# Designing a minibinder for a bacterial OmpR/PhoB-type domain-containing protein

Target sequence: MELSPKEFRLLWCLARRAGEIVSRETLLEELWDDTEFVDDNTLTVNVARVRRRLEELGLDGVIETKRGQGYRLNAGWGE

Starting binder sequence: SLEYLKGYALLNIILTRIFIKKFKIENYDEHMKQLDRMEKLVDKADSEEEAASYISILKSMMKILISIREAQKRAAAQ

Predicted complex (target, then binder):
């Protein structure tokens, strides 16, 4: 699985806090850098791309949308 | 950077654990022990070359696990 730098930063932010809801604001802060504009629309597109990358591996449902709150990486299978 | 490559390797380990759990891949305990060993190696890595080699190994491991999952899926469909 090949991730762009933004896709990696997004997924890594969720993964290191697996099981926790990570707010949209927190994700935007993690994705922000001096040379790029990042907003809610950009975040939504990148979440969809990361979701698609994971689905290609059969990892459907791993990223959960918590409407009005943010996103969560579900890591609780069989633990 | 070294920290980027180590993070990328750790992310691959996390995703591989999720895959093994979700699809109840055979030899579960063996795979988890192997990932535990890989995680320690990644944590100790002190060069980009070393971290990149671990990423390569983890990508190969995931290809094998996907193949196992596909075989399990095919058997269930018959």
């Amino acid at each position: 699985m090949e991730l762009s730098p933004k896709e990696f930063r997004l997924l890594w932010c969720l993964a290191r806090r697996a099981g926790e809801i990570v707010s949209r604001e927190t994700l935007l802060e993690e994705l922000w850098d001096d040379t790029e504009f990042v907003d809610d629309n950009t975040l939504t597109v990148n979440v969809a791309r990361v979701r698609r990358r994971l689905e290609e591996l059969g990892l459907d449902g791993v990223i959960e949308t918590k409407r009005g709150q943010g996103y969560r990486l579900n890591a609780g299978w069989g633990e | 950077s070294l920290e980027y490559l180590k993070g990328y390797a750790l992310l691959n380990i996390i995703l591989t654990r999720i895959f093994i759990k979700k699809f109840k891949i055979e030899n579960y305990d063996e795979h988890m022990k192997q990932l535990d060993r890989m995680e320690k190696l990644v944590d100790k890595a002190d060069s980009e070359e070393e971290a990149a080699s671990y990423i390569s190994i983890l990508k190969s491991m995931m290809k094998i696990l996907i193949s196992i999952r596909e075989a399990q899926k095919r058997a269930a469909a018959q």

All structures and binding outcomes here are computational predictions, and none comes from an experiment.

## Round 1

Problem: What happens when the starting binder, our first incumbent, receives K22A in helix 1 and I66K in helix 3?

Solution: Predicted affinity falls sharply, and no reliable pose emerges. Binder K22 normally hydrogen-bonds to the backbone of target G58 and D60 and rests against W77, a reach alanine lacks. Binder I66 only grazes target L57, though lysine may be unwelcome near that leucine. Either edit could be responsible.

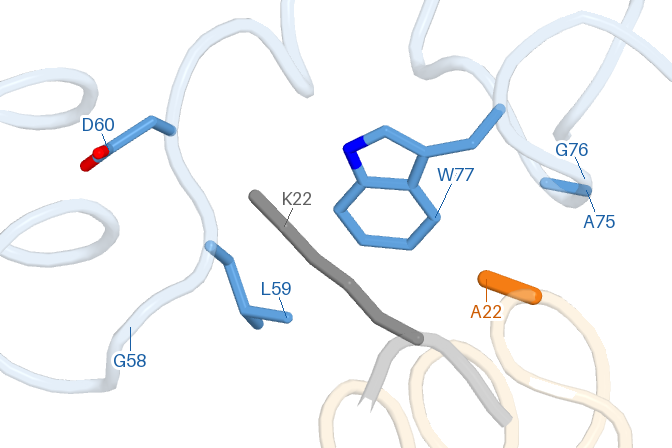
K22A beside target G58, D60 and W77, with the old side chain gray, the new one orange and target residues blue. Each close-up shows one of several predicted models, with close polar atoms joined by dashes; the text follows the consensus of the predictions, so the two can differ.

## Round 2

Problem: How does the binder fare with L11V and K22L, both in helix 1?

Solution: The pair is predicted to be severely damaging, leaving the binding pose uncertain. Binder L11 nestles against the target's helical F8, L11 and W12, which the shorter valine may struggle to reach. Leucine at binder position 22 cannot replace lysine's side-chain hydrogen bonds. Both losses are plausible causes.

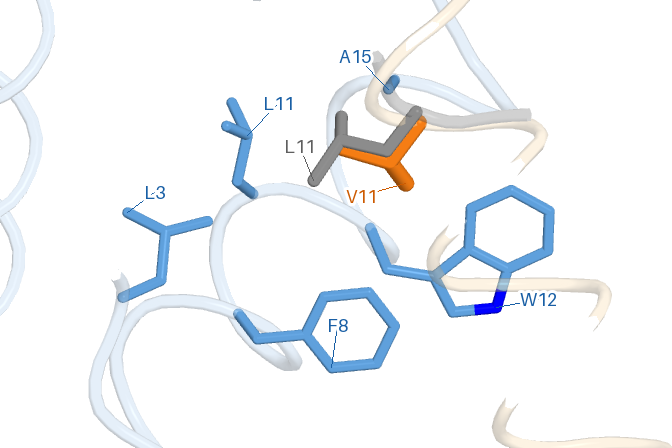
L11V with target F8, L11 and W12.

## Round 3

Problem: What does the larger aromatic ring of F19W do in helix 1?

Solution: The variant is predicted to bind worse. Tryptophan keeps phenylalanine's contact with target L59 and adds a hydrogen bond to the backbone of target L57. The contacts alone do not explain the decline, although the bulkier ring may fit less comfortably.

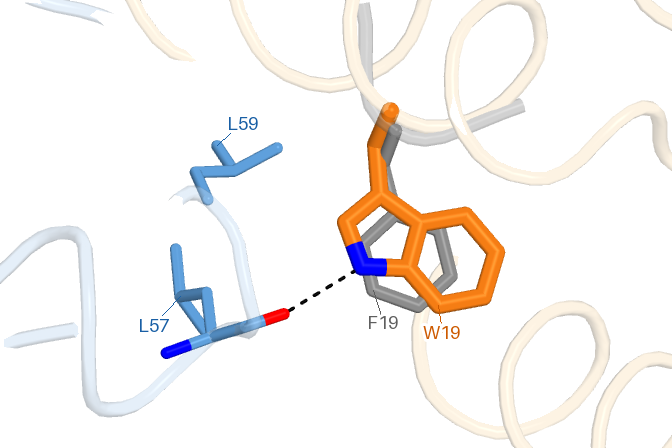
F19W with target L57 and L59.

## Round 4

Problem: What follows from reversing a charge in helix 3 with K59E?

Solution: The edit is predicted to be tolerated, with little change, and is not adopted. The salt bridge from binder K59 to target E2 disappears, and the glutamate only brushes target M1. Binder L15 meanwhile gains contact with target L59. The bridge appears dispensable, perhaps because surrounding water weakens such charge pairs.

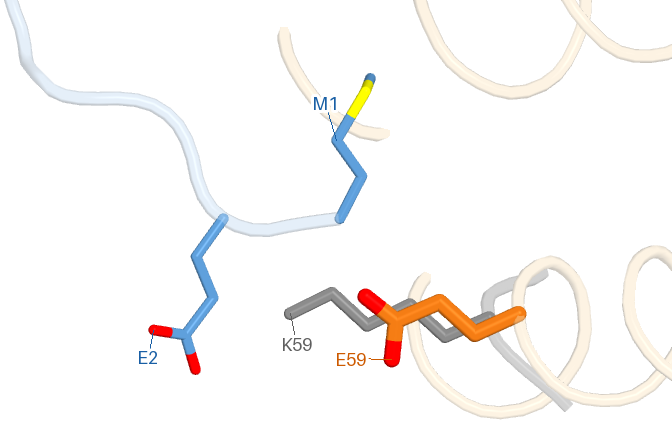
K59E with target M1 and E2.

## Round 5

Problem: How do L15M and I18S together affect helix 1?

Solution: The predicted effect is strongly negative, with no dependable pose. In the incumbent, binder L15 touches target L54 and binder I18 touches target W77. Methionine is nonpolar but more flexible than leucine, while serine is small and polar. The pair probably weakens hydrophobic packing, but their shares cannot be separated.

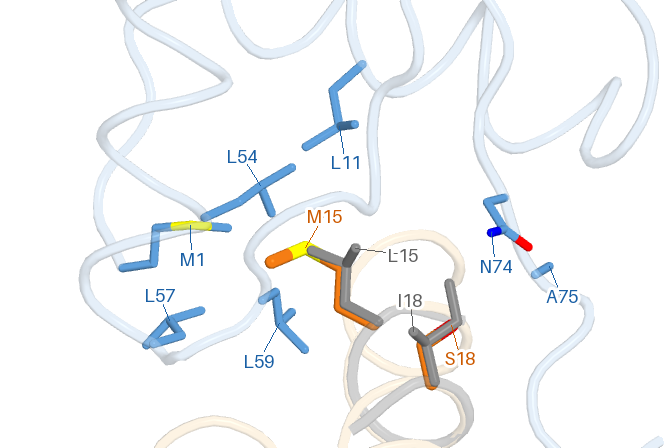
L15M and I18S laid onto the earlier design's pose, with target L54, L57 and L59.

## Round 6

Problem: What comes of placing acidic residues in helix 1 with G7D and L10D?

Solution: Predicted affinity rises, and this variant becomes the incumbent. Binder G7 scarcely reached target F8 and W12, whereas D7 lies against W12. Binder D10 preserves the W12 contact that leucine made, and binder I18 gains contact with target L73. Aspartate may suit the exposed edge of a tryptophan, and replacing glycine may steady the helix. Neither edit can take the credit alone.

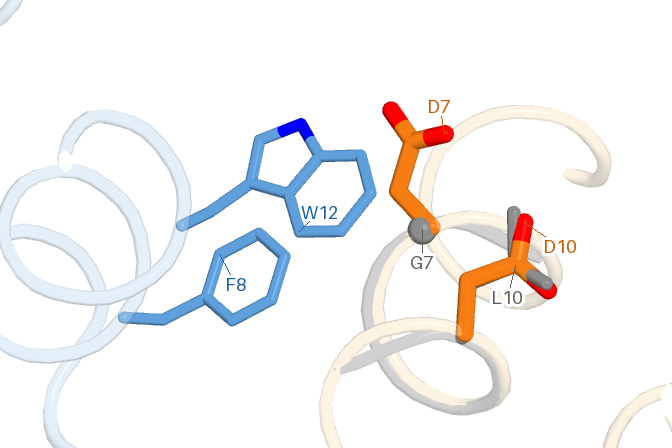
G7D and L10D with target F8 and W12.

## Round 7

Problem: Does M62L in helix 3 make a difference?

Solution: Predicted affinity is essentially unchanged, so the incumbent stays. Binder M62 has no consistent target contact in this design, while leucine reaches target L57. The two leucines are chemically compatible, but their contact seems to add little.

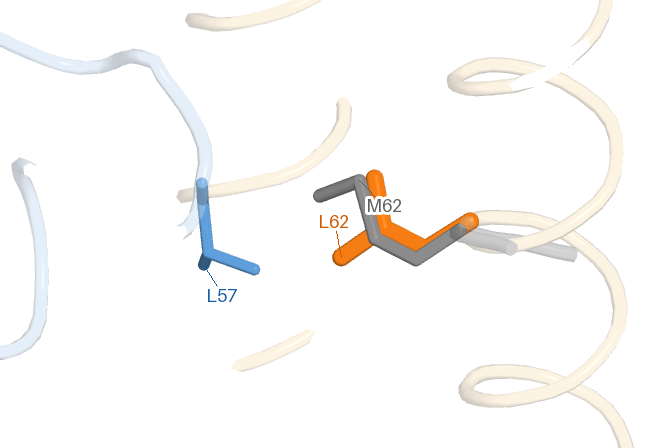
M62L with target L57.

## Round 8

Problem: What is the effect of exchanging one basic residue for another with K21R in helix 1?

Solution: The predicted effect is neutral, and the edit is set aside. Binder K21 lies against target W77 and E79, while arginine keeps only W77. Both side chains are long and positively charged, which may make them interchangeable in this pose.

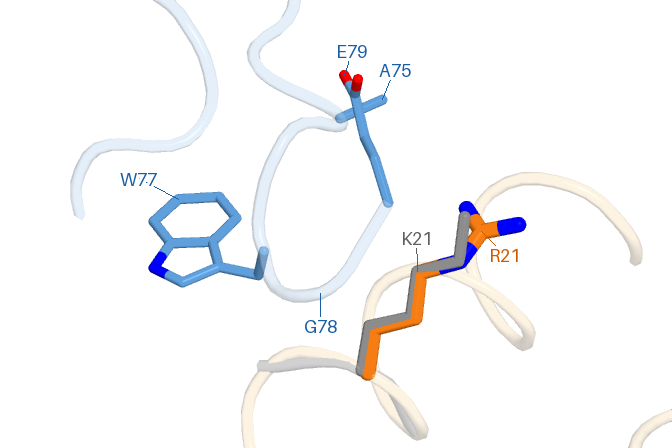
K21R with target W77 and E79.

## Round 9

Problem: How does helix 1 respond to L15H with I18L?

Solution: This variant is predicted to bind much worse, and its placement on the target is unresolved. Binder L15 had contacted target L54, while binder I18 had met target L73, A75 and W77. Histidine brings a polar ring into nonpolar surroundings, and leucine branches differently from isoleucine. Either could upset the fit.

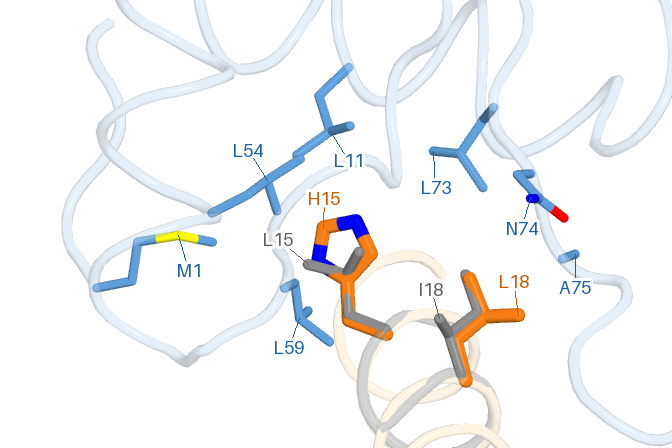
L15H and I18L laid onto the earlier design's pose, with target L54, L73 and A75.

## Round 10

Problem: What if helix 1 takes Y4F and returns to glycine through D7G?

Solution: Predicted affinity falls. Binder F4 meets target F8 just as tyrosine did, but G7 gives up aspartate's firm contact with target W12, and binder I18 loses target L73. This reverses the contact gains of round 6 and suggests that D7 helps, although removing the tyrosine hydroxyl may also matter.

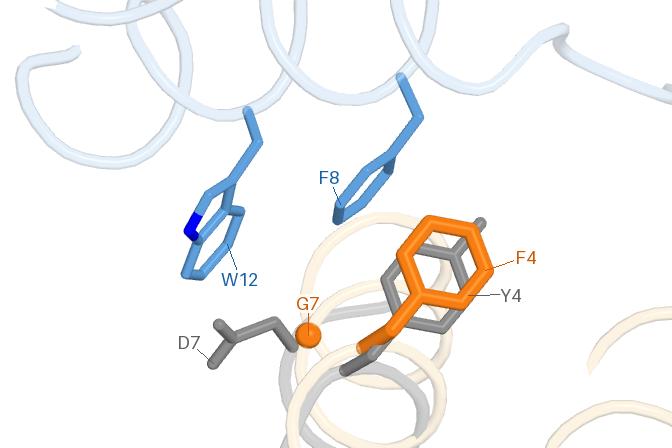
Y4F and D7G with target F8 and W12.

## Round 11

Problem: What does L11T do by itself in helix 1?

Solution: It is predicted to be highly damaging. Threonine still touches target F8 and L11 but loses W12. Being shorter, more polar and less favorable in a helix, it probably fills this hydrophobic patch poorly. This single edit shows the importance of binder L11, which round 2 could only suggest.

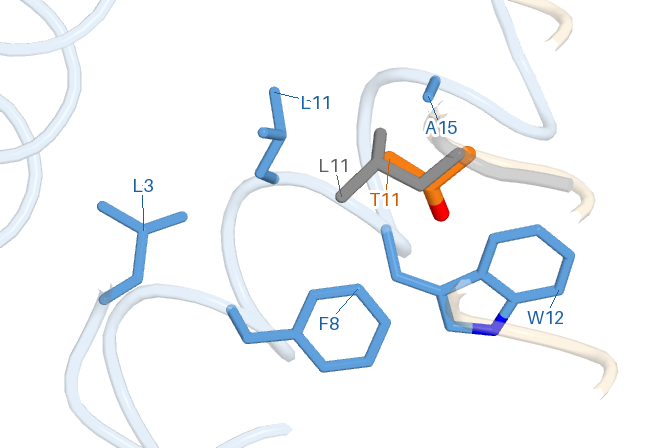
L11T with target F8, L11 and W12.

## Round 12

Problem: How does I18L in helix 1 fare alongside D29P in helix 2?

Solution: The predicted effect is negative. Binder L18 retains target A75 but loses L73 and W77, and binder K22 also parts from W77. Neither residue at binder position 29 makes steady target contact. Leucine's shape may be the cause, but proline could also distort the binder's fold.

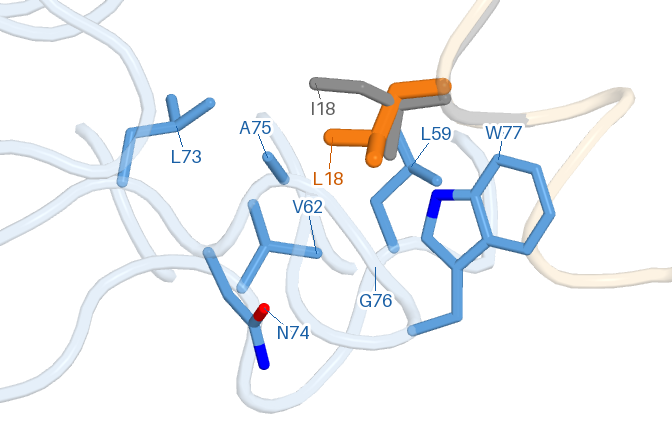
I18L with target L73, A75 and W77.

## Round 13

Problem: What results from Y8D and L15V in helix 1?

Solution: Predicted affinity drops steeply. Binder D8 still touches target F8 but loses tyrosine's hydrogen bond to the backbone of target M1. Binder V15 contacts target M1 in place of L54. New contacts, from binder D7 to target F8 and binder I18 to target L59, do not compensate. Both shorter side chains probably lack the reach of the originals.

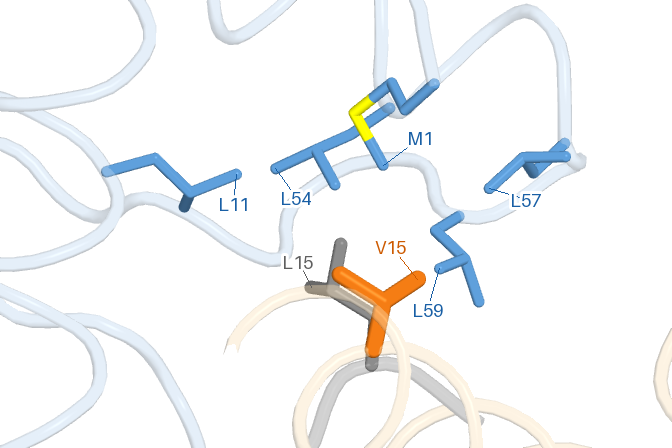
L15V with target M1 and L54.

## Round 14

Problem: What happens with F23H in helix 1?

Solution: The edit is predicted to be advantageous and joins the incumbent. Phenylalanine simply leaned on target G58, whereas histidine hydrogen-bonds to its backbone. A loop glycine offers accessible polar backbone atoms and no side chain to bury, so a ring that can hydrogen-bond is plausibly the better partner.

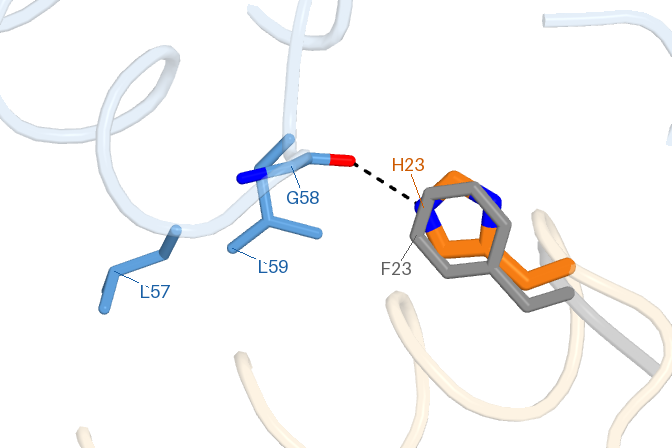
F23H with target L57, G58 and L59.

## Round 15

Problem: How do I18M and K21R work together in helix 1?

Solution: The variant is predicted to bind worse. Binder M18 keeps isoleucine's current contacts with target V62, L73 and A75 and adds W77. Binder R21 trades lysine's hydrogen bond to the target A75 backbone for one to the W77 backbone, and rests on W77 too. Binder L15 gains target L11.

These contacts do not account for the decline. Methionine's flexibility may carry a cost, but the neutral result in round 8 does not clear K21R, because lysine had different contacts then.

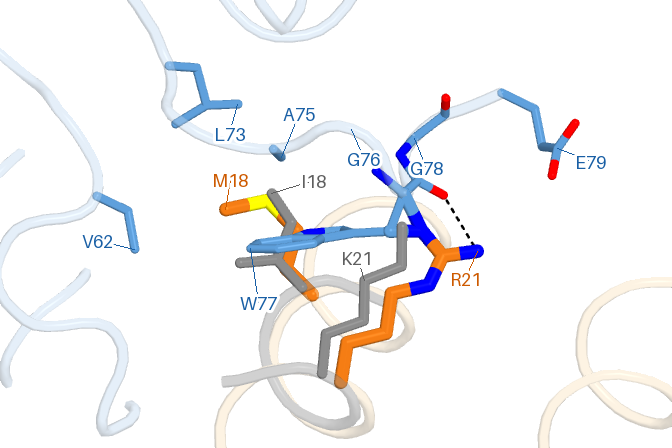
I18M and K21R with target V62, L73, A75 and W77.

## Round 16

Problem: What does the smaller side chain of F19V do in helix 1?

Solution: Predicted affinity falls, and the incumbent stands. Valine still touches target L59, but its neighbors shift. Binder Y8 loses its hydrogen bond to target M1, binder L15 trades target L59 for L11, binder I18 trades target L73 for L59, and binder H23 settles against target G58. Since tryptophan also did worse, phenylalanine may be the size that best seats the helix.

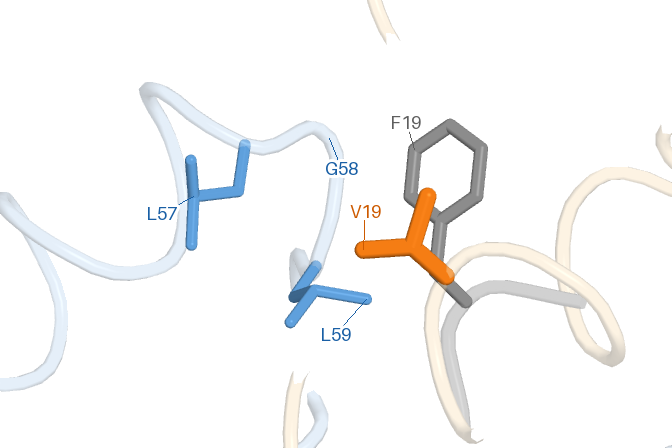
F19V with target L57, G58 and L59.

## What the predictions favor

The best design carries G7D, L10D and F23H. It is predicted to bind far better than the starting binder, and its interface is modelled with confidence.

Final binder sequence: SLEYLKDYADLNIILTRIFIKKHKIENYDEHMKQLDRMEKLVDKADSEEEAASYISILKSMMKILISIREAQKRAAAQ

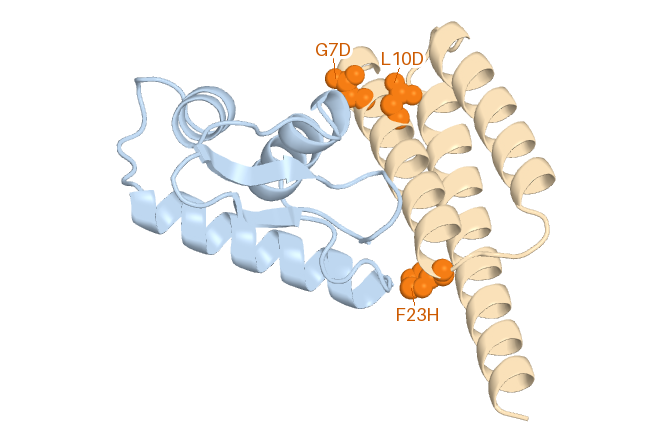
The whole final complex, with the target pale blue, the binder pale orange and side chains that differ from the start as orange spheres.

The predictions favor a hydrophobic stripe along binder helix 1. Binder L11 meets target F8, L11 and W12, and I14 meets target A15. Further along, binder L15 meets target L54 and L59, I18 meets target V62, L73 and A75, and F19 meets target L59. Evidence is most direct for leucine at 11 and phenylalanine at 19. Positions 15 and 18 were changed only in paired edits, and position 14 is untested.

Around this stripe, the favored side chains have polar groups. Binder Y4 and Y8 lie against target F8, and D7 and D10 against target W12. Binder Y8, K21, K22 and H23 hydrogen-bond to the target backbone at M1, A75, D60 and G58, respectively. Helix 3 seems more forgiving at binder K59 and M62, near target E2 and L57.

The predictions discourage shorter or polar residues in the stripe and resizing binder F19. Removing binder Y8 or K22 also looks risky, though neither was changed alone. Extra contacts do not guarantee higher predicted affinity, and the favored pattern is close-fitting nonpolar side chains in the center with hydrogen bonds to the target's loops at the edges.